# Minibinder design against an archaeal K Homology protein

The target was a K Homology domain-containing protein from Archaea, possibly represented here by just one of its domains. The binder was a helical miniprotein of 75 residues.

Target sequence: MVNTIDMQEMRYLNLFERIMRVRTRFCLKYNEAIVFCVPKPLLSKAIGEGGKNIKKMSEVLRKRIKVVVAPQGIQDAESFIRAVVNPVTFKGIEISDNEIVVSGGSNKAALIGRNKRRLLEMQKIVKGFFGREFRIA

Starting binder sequence: DEFEEEERILDAMEKILKKYKITLTRDMSSDELFRLAKLLIKEKGVPIEAVLRIFRYVYDDDIIYRLKKRLRRVV

The two are predicted to dock like this:
């Protein structure tokens, strides 16, 4: 997903730029939502007053829309992952050169999702942004 | 308007990419990207500006700048 981009994703990015007036090259699929990643200084502009831009884009696409801060490197991995999985939370995270491991606690099943769908989605996202494997403990 | 013009360019590019089973990946080397862009321009008749506009969705501005300079010498 993050490594490849198809025509539908390009159309989402075109629409995002029109509505939010913020350009990004990254949209992701996670838990039935389309997640756009923007630079931190542009987050409020993208969301709009009272979330109006998100509401408008969601209405046009008939899909849930989320906007998160784009990570600038591995140092942002925890905050980025927490934003993507929100409102689901997790107990802790361990980051190494080879993998990122989230301790799910009571939320482990929710983070994995039915048929491991959320896990597989996050594995693609983590691999694309950080070059690491991803698992939930 | 600019949104609708961009959508028309995306529609045209989609037909070309689907017809020739081309997938854009962020890990393409600069040489692979150059060869793909040259194919689209010279063999499939896509204007250089349309190729660059589409590639900006995938590749950062530095890559696009270098690609544009390289393409201008051969197309």
């Amino acid at each position: 997903m993050v490594n490849t981009i198809d025509m539908q994703e390009m159309r989402y990015l075109n629409l995002f730029e029109r509505i939010m007036r913020v350009r990004t090259r990254f949209c992701l699929k996670y838990n039935e939502a389309i997640v756009f990643c923007v630079p931190k200084p542009l987050l409020s502009k993208a969301i709009g007053e009272g979330g109006k831009n998100i509401k408008k884009m969601s209405e046009v696409l008939r899909k849930r829309i989320k906007v998160v801060v784009a990570p600038q490197g591995i140092q942002d991995a925890e905050s980025f992952i927490r934003a993507v999985v929100n409102p689901v939370t997790f107990k802790g995270i361990e980051i190494s050169d080879n993998e990122i491991v989230v301790s799910g606690g009571s939320n482990k099943a929710a983070l994995i999702g039915r048929n491991k769908r959320r896990l597989l989605e996050m594995q693609k996202i983590v691999k694309g942004f950080f070059g690491r494997e991803f698992r939930i403990a | 308007d600019e949104f609708e013009e961009e959508e028309r360019i995306l529609d045209a590019m989609e037909k070309i990419l689907k017809k020739y089973k081309i997938t854009l990946t962020r890990d393409m080397s600069s040489d692979e990207l150059f060869r793909l862009a040259k194919l689209l321009i010279k063999e499939k008749g896509v204007p250089i500006e349309a190729v660059l506009r589409i590639f900006r969705y995938v590749y950062d501005d530095d890559i696009i700048y270098r690609l544009k300079k390289r393409l201008r010498r051969v197309v």

The site comprised the target's N-terminal strand of loop (Met1 to Ile5), the following helix (Met7 to Arg18) and a second loop (Arg23 to Phe26). It combined hydrophobic side chains, including Ile5, Met7 and Met10, with positively charged arginines at positions 11, 18, 23 and 25. The starting binder was modelled against it through helix 1, helix 3 and the loop around binder Arg26.

All structures and binding effects described here were computed, not measured. Each variant was compared with the parent sequence, meaning the best design up to that point, and every substitution was in the binder.

## 1. Tyr57Leu

With Tyr57Leu, binding to the target was predicted to be better. Leucine at this helix 3 position packed against target Met10, Leu13 and Asn14, just as tyrosine had, so a smaller aliphatic side chain may simply have fitted the patch more comfortably. Elsewhere, binder Glu6 gained a hydrogen bond to target Asn14 and a salt bridge to Arg18, and binder Met13 reached target Met7, while binder Phe3 and Glu7 lost contacts with Asn14. This variant became the parent sequence.

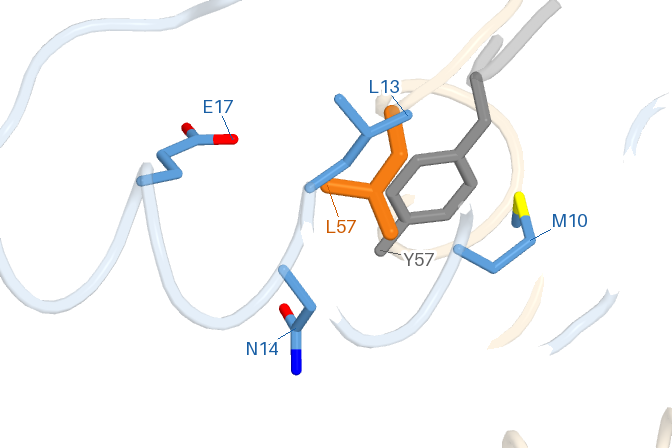
Tyr57Leu beside target Met10, Leu13, Asn14 and Glu17, with the old side chain gray, the new one orange and target residues blue. Only one of the repeated predictions is pictured each time, with dashes for its possible hydrogen bonds; the text follows the consensus of the predictions, so the two can differ.

## 2. Leu10Asn and Asp11Tyr

The binder with Leu10Asn and Asp11Tyr was expected to bind far less avidly than the parent sequence. In helix 1, Leu10 had packed against target Met7, Met10 and Arg11, and Asp11 had formed a salt bridge with Arg11. The variant could not be placed reliably on the target. A polar amide facing the methionines and the loss of a complementary charge were both plausible causes, and the pair was dropped.

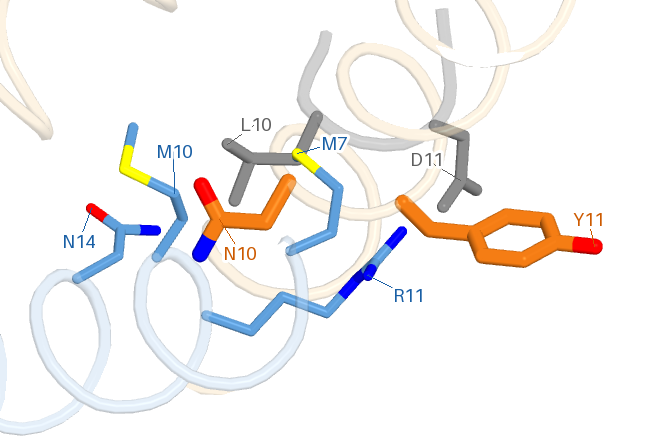
Leu10Asn and Asp11Tyr laid onto the parent's pose, near target Met7, Met10, Arg11 and Asn14.

## 3. Glu14Gln and Arg26Gln

Glu14Gln with Arg26Gln was annotated as strongly affinity-reducing in the prediction. Gln14 still lay against target Met7, but only hydrogen-bonded to Arg11 where glutamate had made a salt bridge.

The loop lost more. Binder Arg26 had packed on target Met1, Ile5 and Phe26, hydrogen-bonded to the backbone of Val2 and Arg25, and paired with Glu9. Glutamine retained only the Ile5 packing and backbone pairing with target Asn3, presumably lacking the necessary reach and charge. Either substitution could have contributed, and neither was kept.

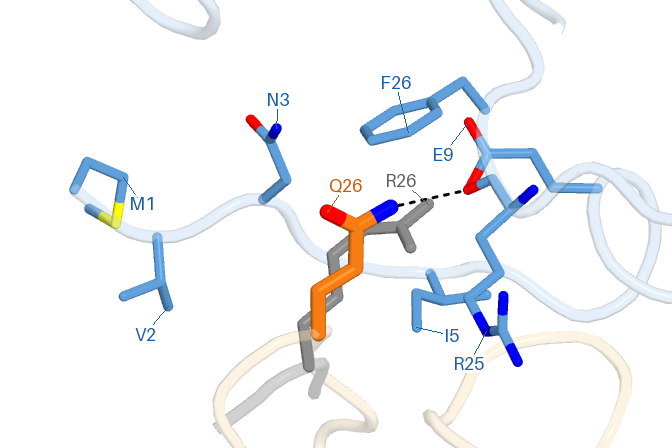
Arg26Gln among target Met1, Val2, Asn3, Ile5, Glu9, Arg25 and Phe26.

## 4. Leu10Ile and Asp60Gly

Following Leu10Ile and Asp60Gly, the binder was predicted to bind much less tightly. It adopted a different pose, in which Ile10 touched target Met7, Gln8 and Arg11 but no longer Met10. Loop residue Asp60 had formed a salt bridge with target Arg25, whereas Gly60 only grazed Arg18. Branching close to the helix backbone or added loop flexibility could have unsettled the fit. The parent sequence stayed.

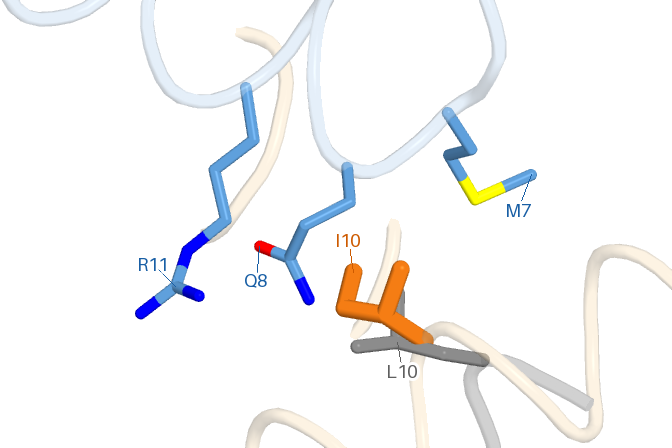
Leu10Ile near target Met7, Gln8 and Arg11, with the old binder laid onto the new pose.

## 5. Arg56Lys

For Arg56Lys, the modelled consequence was that binding held. Arg56, in helix 3, had rested against target Arg23 despite their like charges, and lysine only brushed Arg23 and Arg25. Lost packing and eased repulsion may have offset each other. The substitution was not retained.

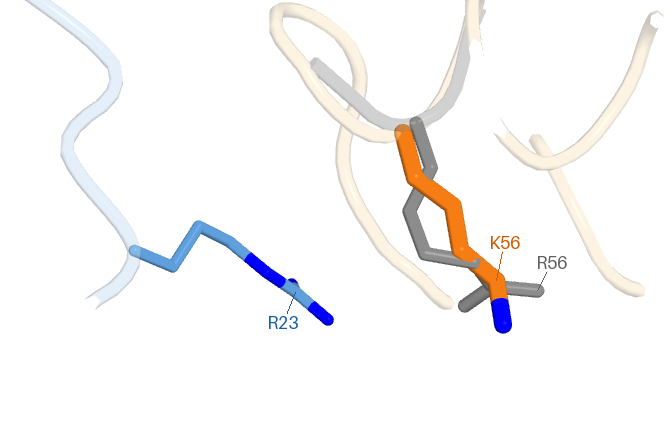
Arg56Lys next to target Arg23.

## 6. Asp60Trp

Asp60Trp left the binder about as sticky toward the target as before, according to the model. The salt bridge to target Arg25 gave way to packing against the same residue, a reasonable exchange because aromatic rings can lie against arginine. Position 60 evidently did not require a charge. The parent sequence was unchanged.

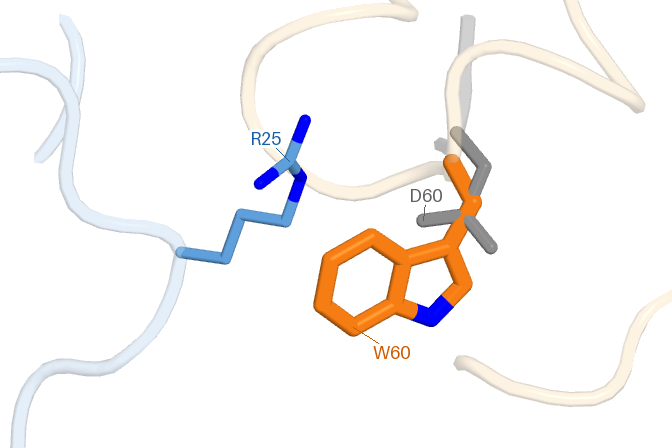
Asp60Trp next to target Arg25.

## 7. Glu7Gln and Asp61Asn

With Glu7Gln and Asp61Asn, binding was likely to be comparable. Glu7 lost its packing and salt bridge with target Arg11, and Asp61, in helix 4, lost its salt bridge with Arg23. Both amides made only marginal contact, although binder Val58 gained a backbone hydrogen bond to target Arg25. These charge pairs appeared dispensable, but the variant was not carried forward.

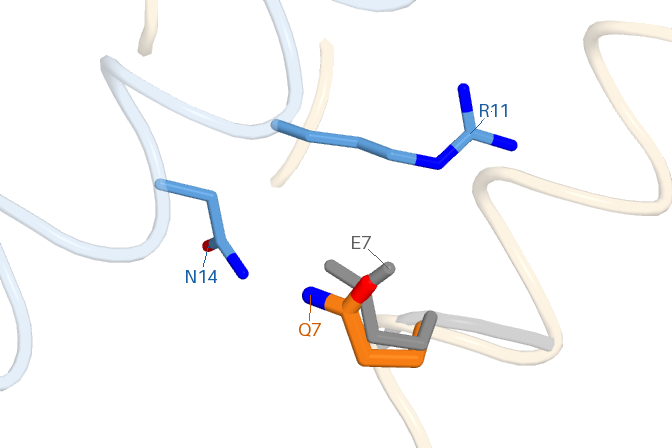
Glu7Gln near target Arg11 and Asn14.

## 8. Leu24Ile and Arg26Ile

The binder with Leu24Ile and Arg26Ile was expected to bind less avidly than the parent sequence. Both loop residues kept their backbone pairing, position 24 with target Ile5 and position 26 with Asn3. However, Ile24 lost leucine's packing on Ile5 and Met10, and binder Leu57 also left Met10. Ile26 packed on Asn3 and Ile5 but could not reproduce arginine's side-chain hydrogen bonds or its salt bridge to target Glu9. Backbone pairing alone seemed insufficient, and both substitutions were discarded.

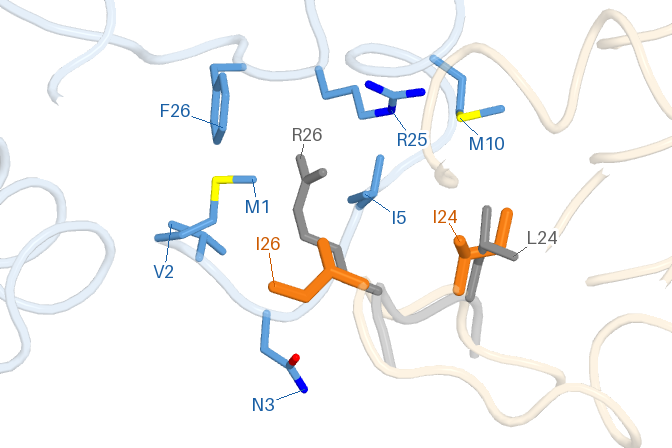
Arg26Ile and Leu24Ile with target Met1, Val2, Asn3, Ile5, Met10, Arg25 and Phe26.

## 9. Glu2Ile and Arg53Gln

The computed annotation for Glu2Ile with Arg53Gln was affinity-neutral. Near the start of helix 1, Glu2 had formed a salt bridge with target Arg18, which isoleucine scarcely reached. Position 53, in helix 3, had no consistent target contact with either side chain. The lost charge pair was probably peripheral, and the parent sequence stood.

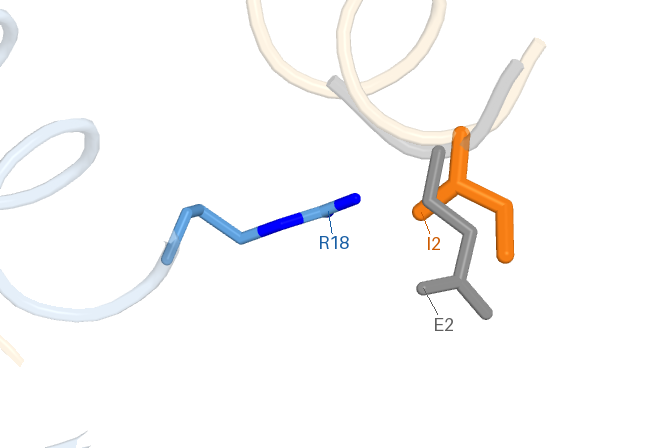
Glu2Ile next to target Arg18.

## 10. Glu7Met and Arg56Asn

Following Glu7Met and Arg56Asn, the binder was predicted to bind more tightly. Met7 gave up the salt bridge to target Arg11 but still packed against it, as a flexible nonpolar chain can along arginine's aliphatic stem. Asn56 replaced the like-charge encounter with target Arg23 by a hydrogen bond, and added a backbone hydrogen bond to Arg25. Binder Arg26 lost its packing on target Phe26. Either substitution might have supplied the gain, and both entered the parent sequence.

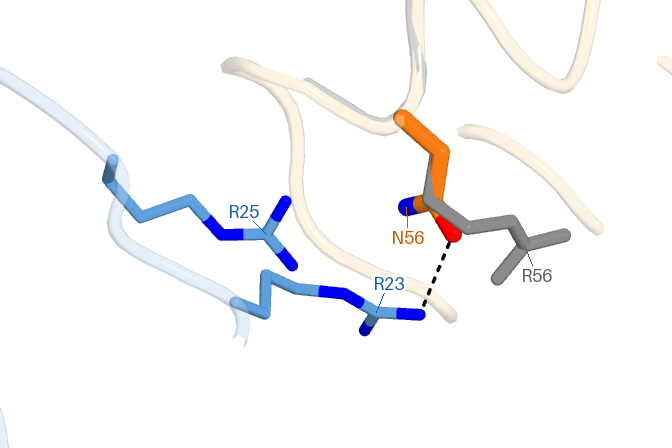
Arg56Asn beside target Arg23 and Arg25.

## 11. Glu6Asn and Ile54Val

For Glu6Asn with Ile54Val, the modelled result was that binding improved. Asn6, in helix 1, preserved the hydrogen bond and packing with target Asn14 but lost the salt bridge to Arg18. Binder Asp1 picked up that arginine, and Phe3 gained packing and a backbone hydrogen bond with Asn14. Position 54, in helix 3, remained only lightly in touch with target Met10.

The shorter side chains may have let the start of helix 1 settle better, although binder Leu10, Leu24 and Asp60 lost contacts. The pair was carried forward as the new parent sequence.

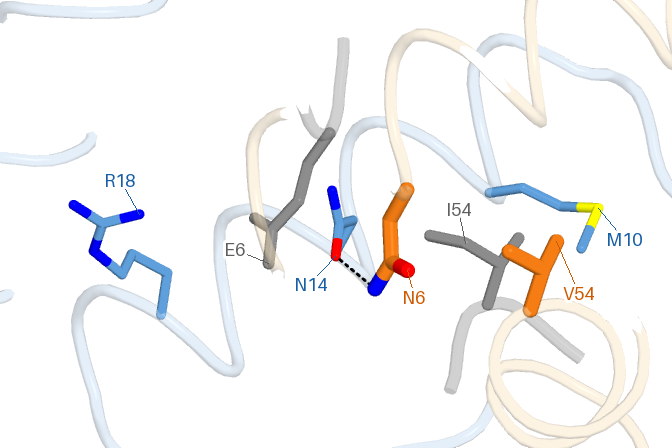
Glu6Asn and Ile54Val near target Met10, Asn14 and Arg18.

## 12. Asn6Tyr and Met7Ile

Asn6Tyr with Met7Ile made the binder much less sticky toward the target in the prediction. Tyr6 lost the hydrogen bond to target Asn14 and hardly touched it, while Ile7 no longer packed on Arg11. Binder Tyr59 also came away from target Ile5. A bulky ring beside a β-branched residue may have fitted poorly against the target helix. Neither substitution was adopted.

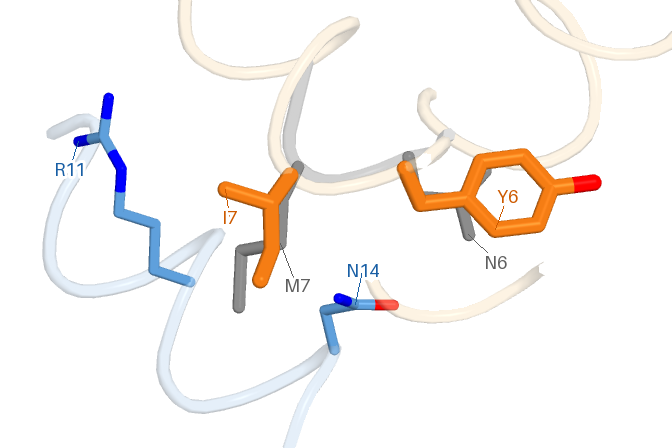
Asn6Tyr and Met7Ile near target Arg11 and Asn14.

## 13. Asp60Pro

With Asp60Pro, binding was predicted to be comparable. In this parent sequence Asp60 only skimmed target Arg25, and proline did the same. With little contact at stake, the loop apparently tolerated a rigid residue. Aspartate was retained.

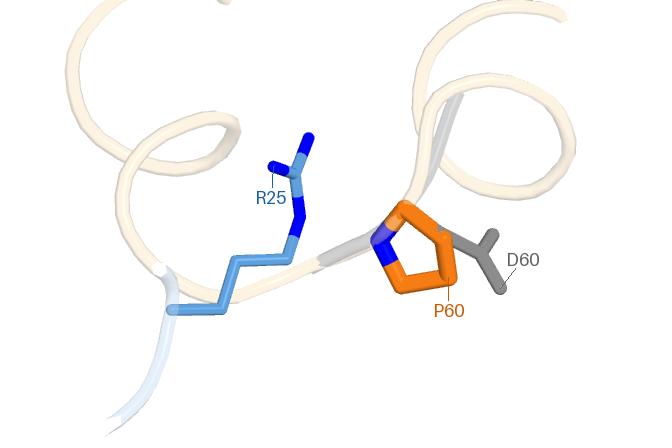
Asp60Pro next to target Arg25.

## 14. Asn56Arg

The binder with Asn56Arg was expected to bind about as avidly as the parent sequence. Restoring arginine brought back the like-charge contact with target Arg23, perhaps balanced by packing, a backbone hydrogen bond to that residue and a new salt bridge to target Glu17. This hinted that Glu7Met had mattered more in variant 10, although the background had since changed. Asn56 stayed.

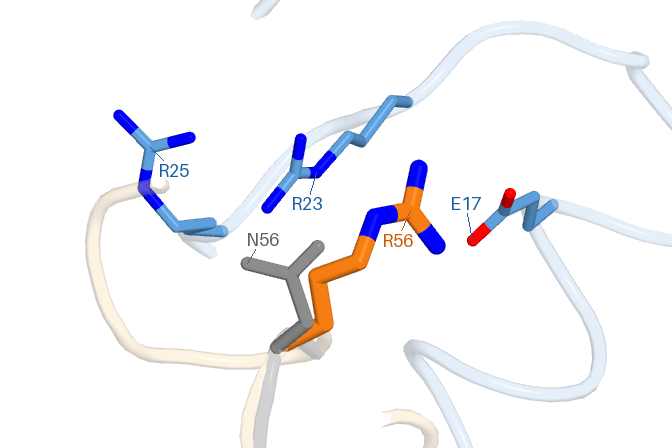
Asn56Arg among target Glu17, Arg23 and Arg25.

## 15. Phe3Tyr

Phe3Tyr was annotated as affinity-neutral in the model. Both rings, in helix 1, packed against target Asn14, Leu15 and Arg18, and the backbone hydrogen bond to Asn14 persisted. The added hydroxyl seemed to contribute little, and phenylalanine was kept.

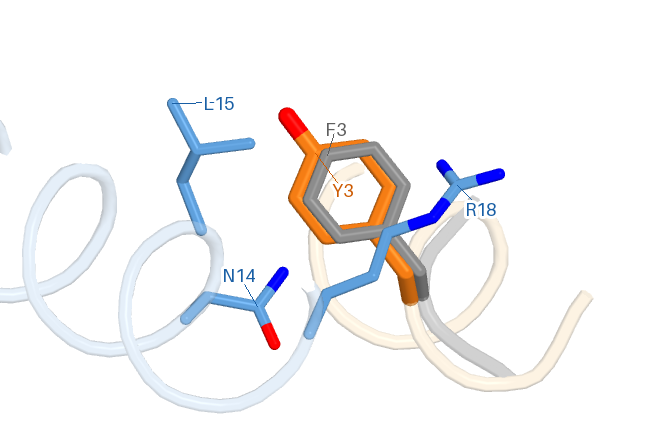
Phe3Tyr against target Asn14, Leu15 and Arg18.

## 16. Leu24Met

Following Leu24Met, the binder was predicted to bind about as tightly as the parent sequence. Backbone pairing with target Ile5 survived, while side-chain packing moved from Ile5 to Met10. One hydrophobic contact apparently stood in for another, and the substitution was not taken up.

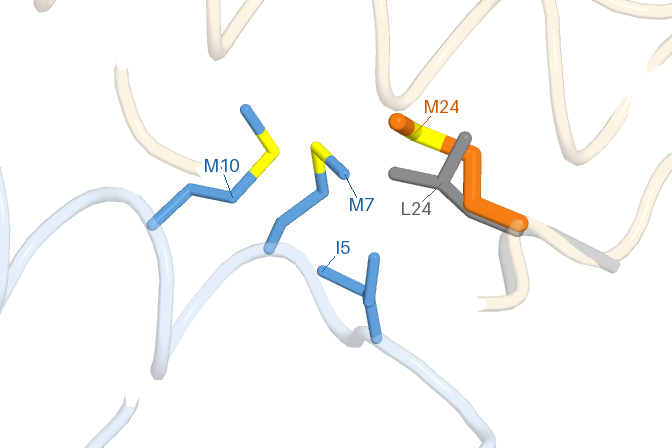
Leu24Met near target Ile5, Met7 and Met10.

## 17. Asn6Tyr and Leu17Ser

For Asn6Tyr with Leu17Ser, the computed consequence was that binding worsened greatly. Tyr6 packed on target Asn14 without asparagine's hydrogen bond. In helix 1, the small, polar Ser17 lost leucine's contact with target Met7. Binder Leu10 also left Met7, and Tyr59 left Ile5. Tyr6 had now appeared in two poor variants, but never alone, so thinner hydrophobic cover on Met7 could equally have been responsible. The parent sequence was retained.

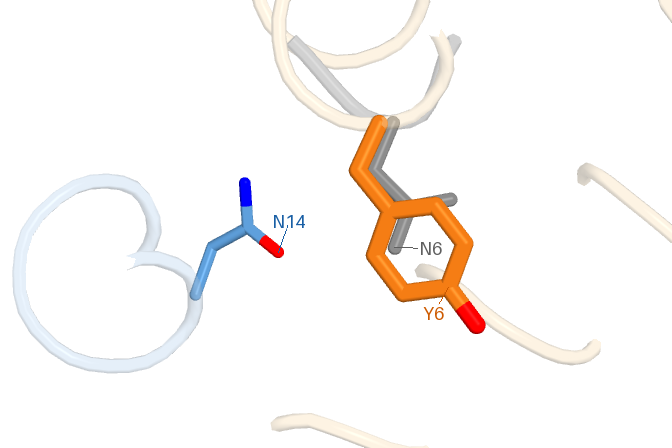
Asn6Tyr next to target Asn14.

## The best design

Variant 11 was the best overall, carrying Glu6Asn, Glu7Met, Ile54Val, Arg56Asn and Tyr57Leu. It was predicted to bind far better than the starting design, with a confidently modelled interface.

Final binder sequence: DEFEENMRILDAMEKILKKYKITLTRDMSSDELFRLAKLLIKEKGVPIEAVLRVFNLVYDDDIIYRLKKRLRRVV

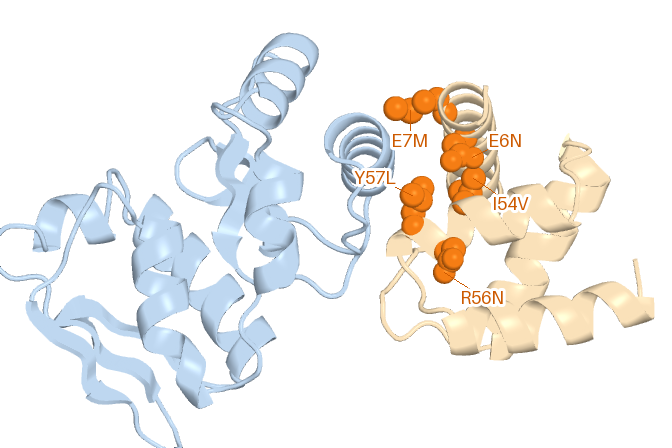
The final complex, with the target pale blue, the binder pale orange and side chains that differ from the start as orange spheres.

## What the predictions favored

The predictions favored hydrophobic cover over target Ile5, Met7 and Met10, supplied by binder Leu10, Met13, Leu17, Leu24, Leu57, Val58 and Tyr59. Leucine was preferred to tyrosine at position 57, and methionine could replace it at 24. In the loop, backbone pairing with target Asn3 and Ile5 was accompanied by binder Arg26, whose length and charge suited target Glu9 and the nearby backbone.

Along helix 1, the favored design placed an aromatic ring at position 3 and a small hydrogen-bonding residue at 6 against target Asn14. It met target Arg11 with methionine at 7 and acidic residues at 11 and 14. Positions 2, 53, 56, 60 and 61 tolerated change, and their salt bridges, where present, appeared optional.

The changes to avoid were replacing Arg26, putting polar residues at 10 or 17, isoleucine at 7, 10 or 24, tyrosine at 6 or glycine at 60, and removing the charge at 11 or 14. Each was tested only alongside another substitution, so these cautions remained inferences from paired predictions.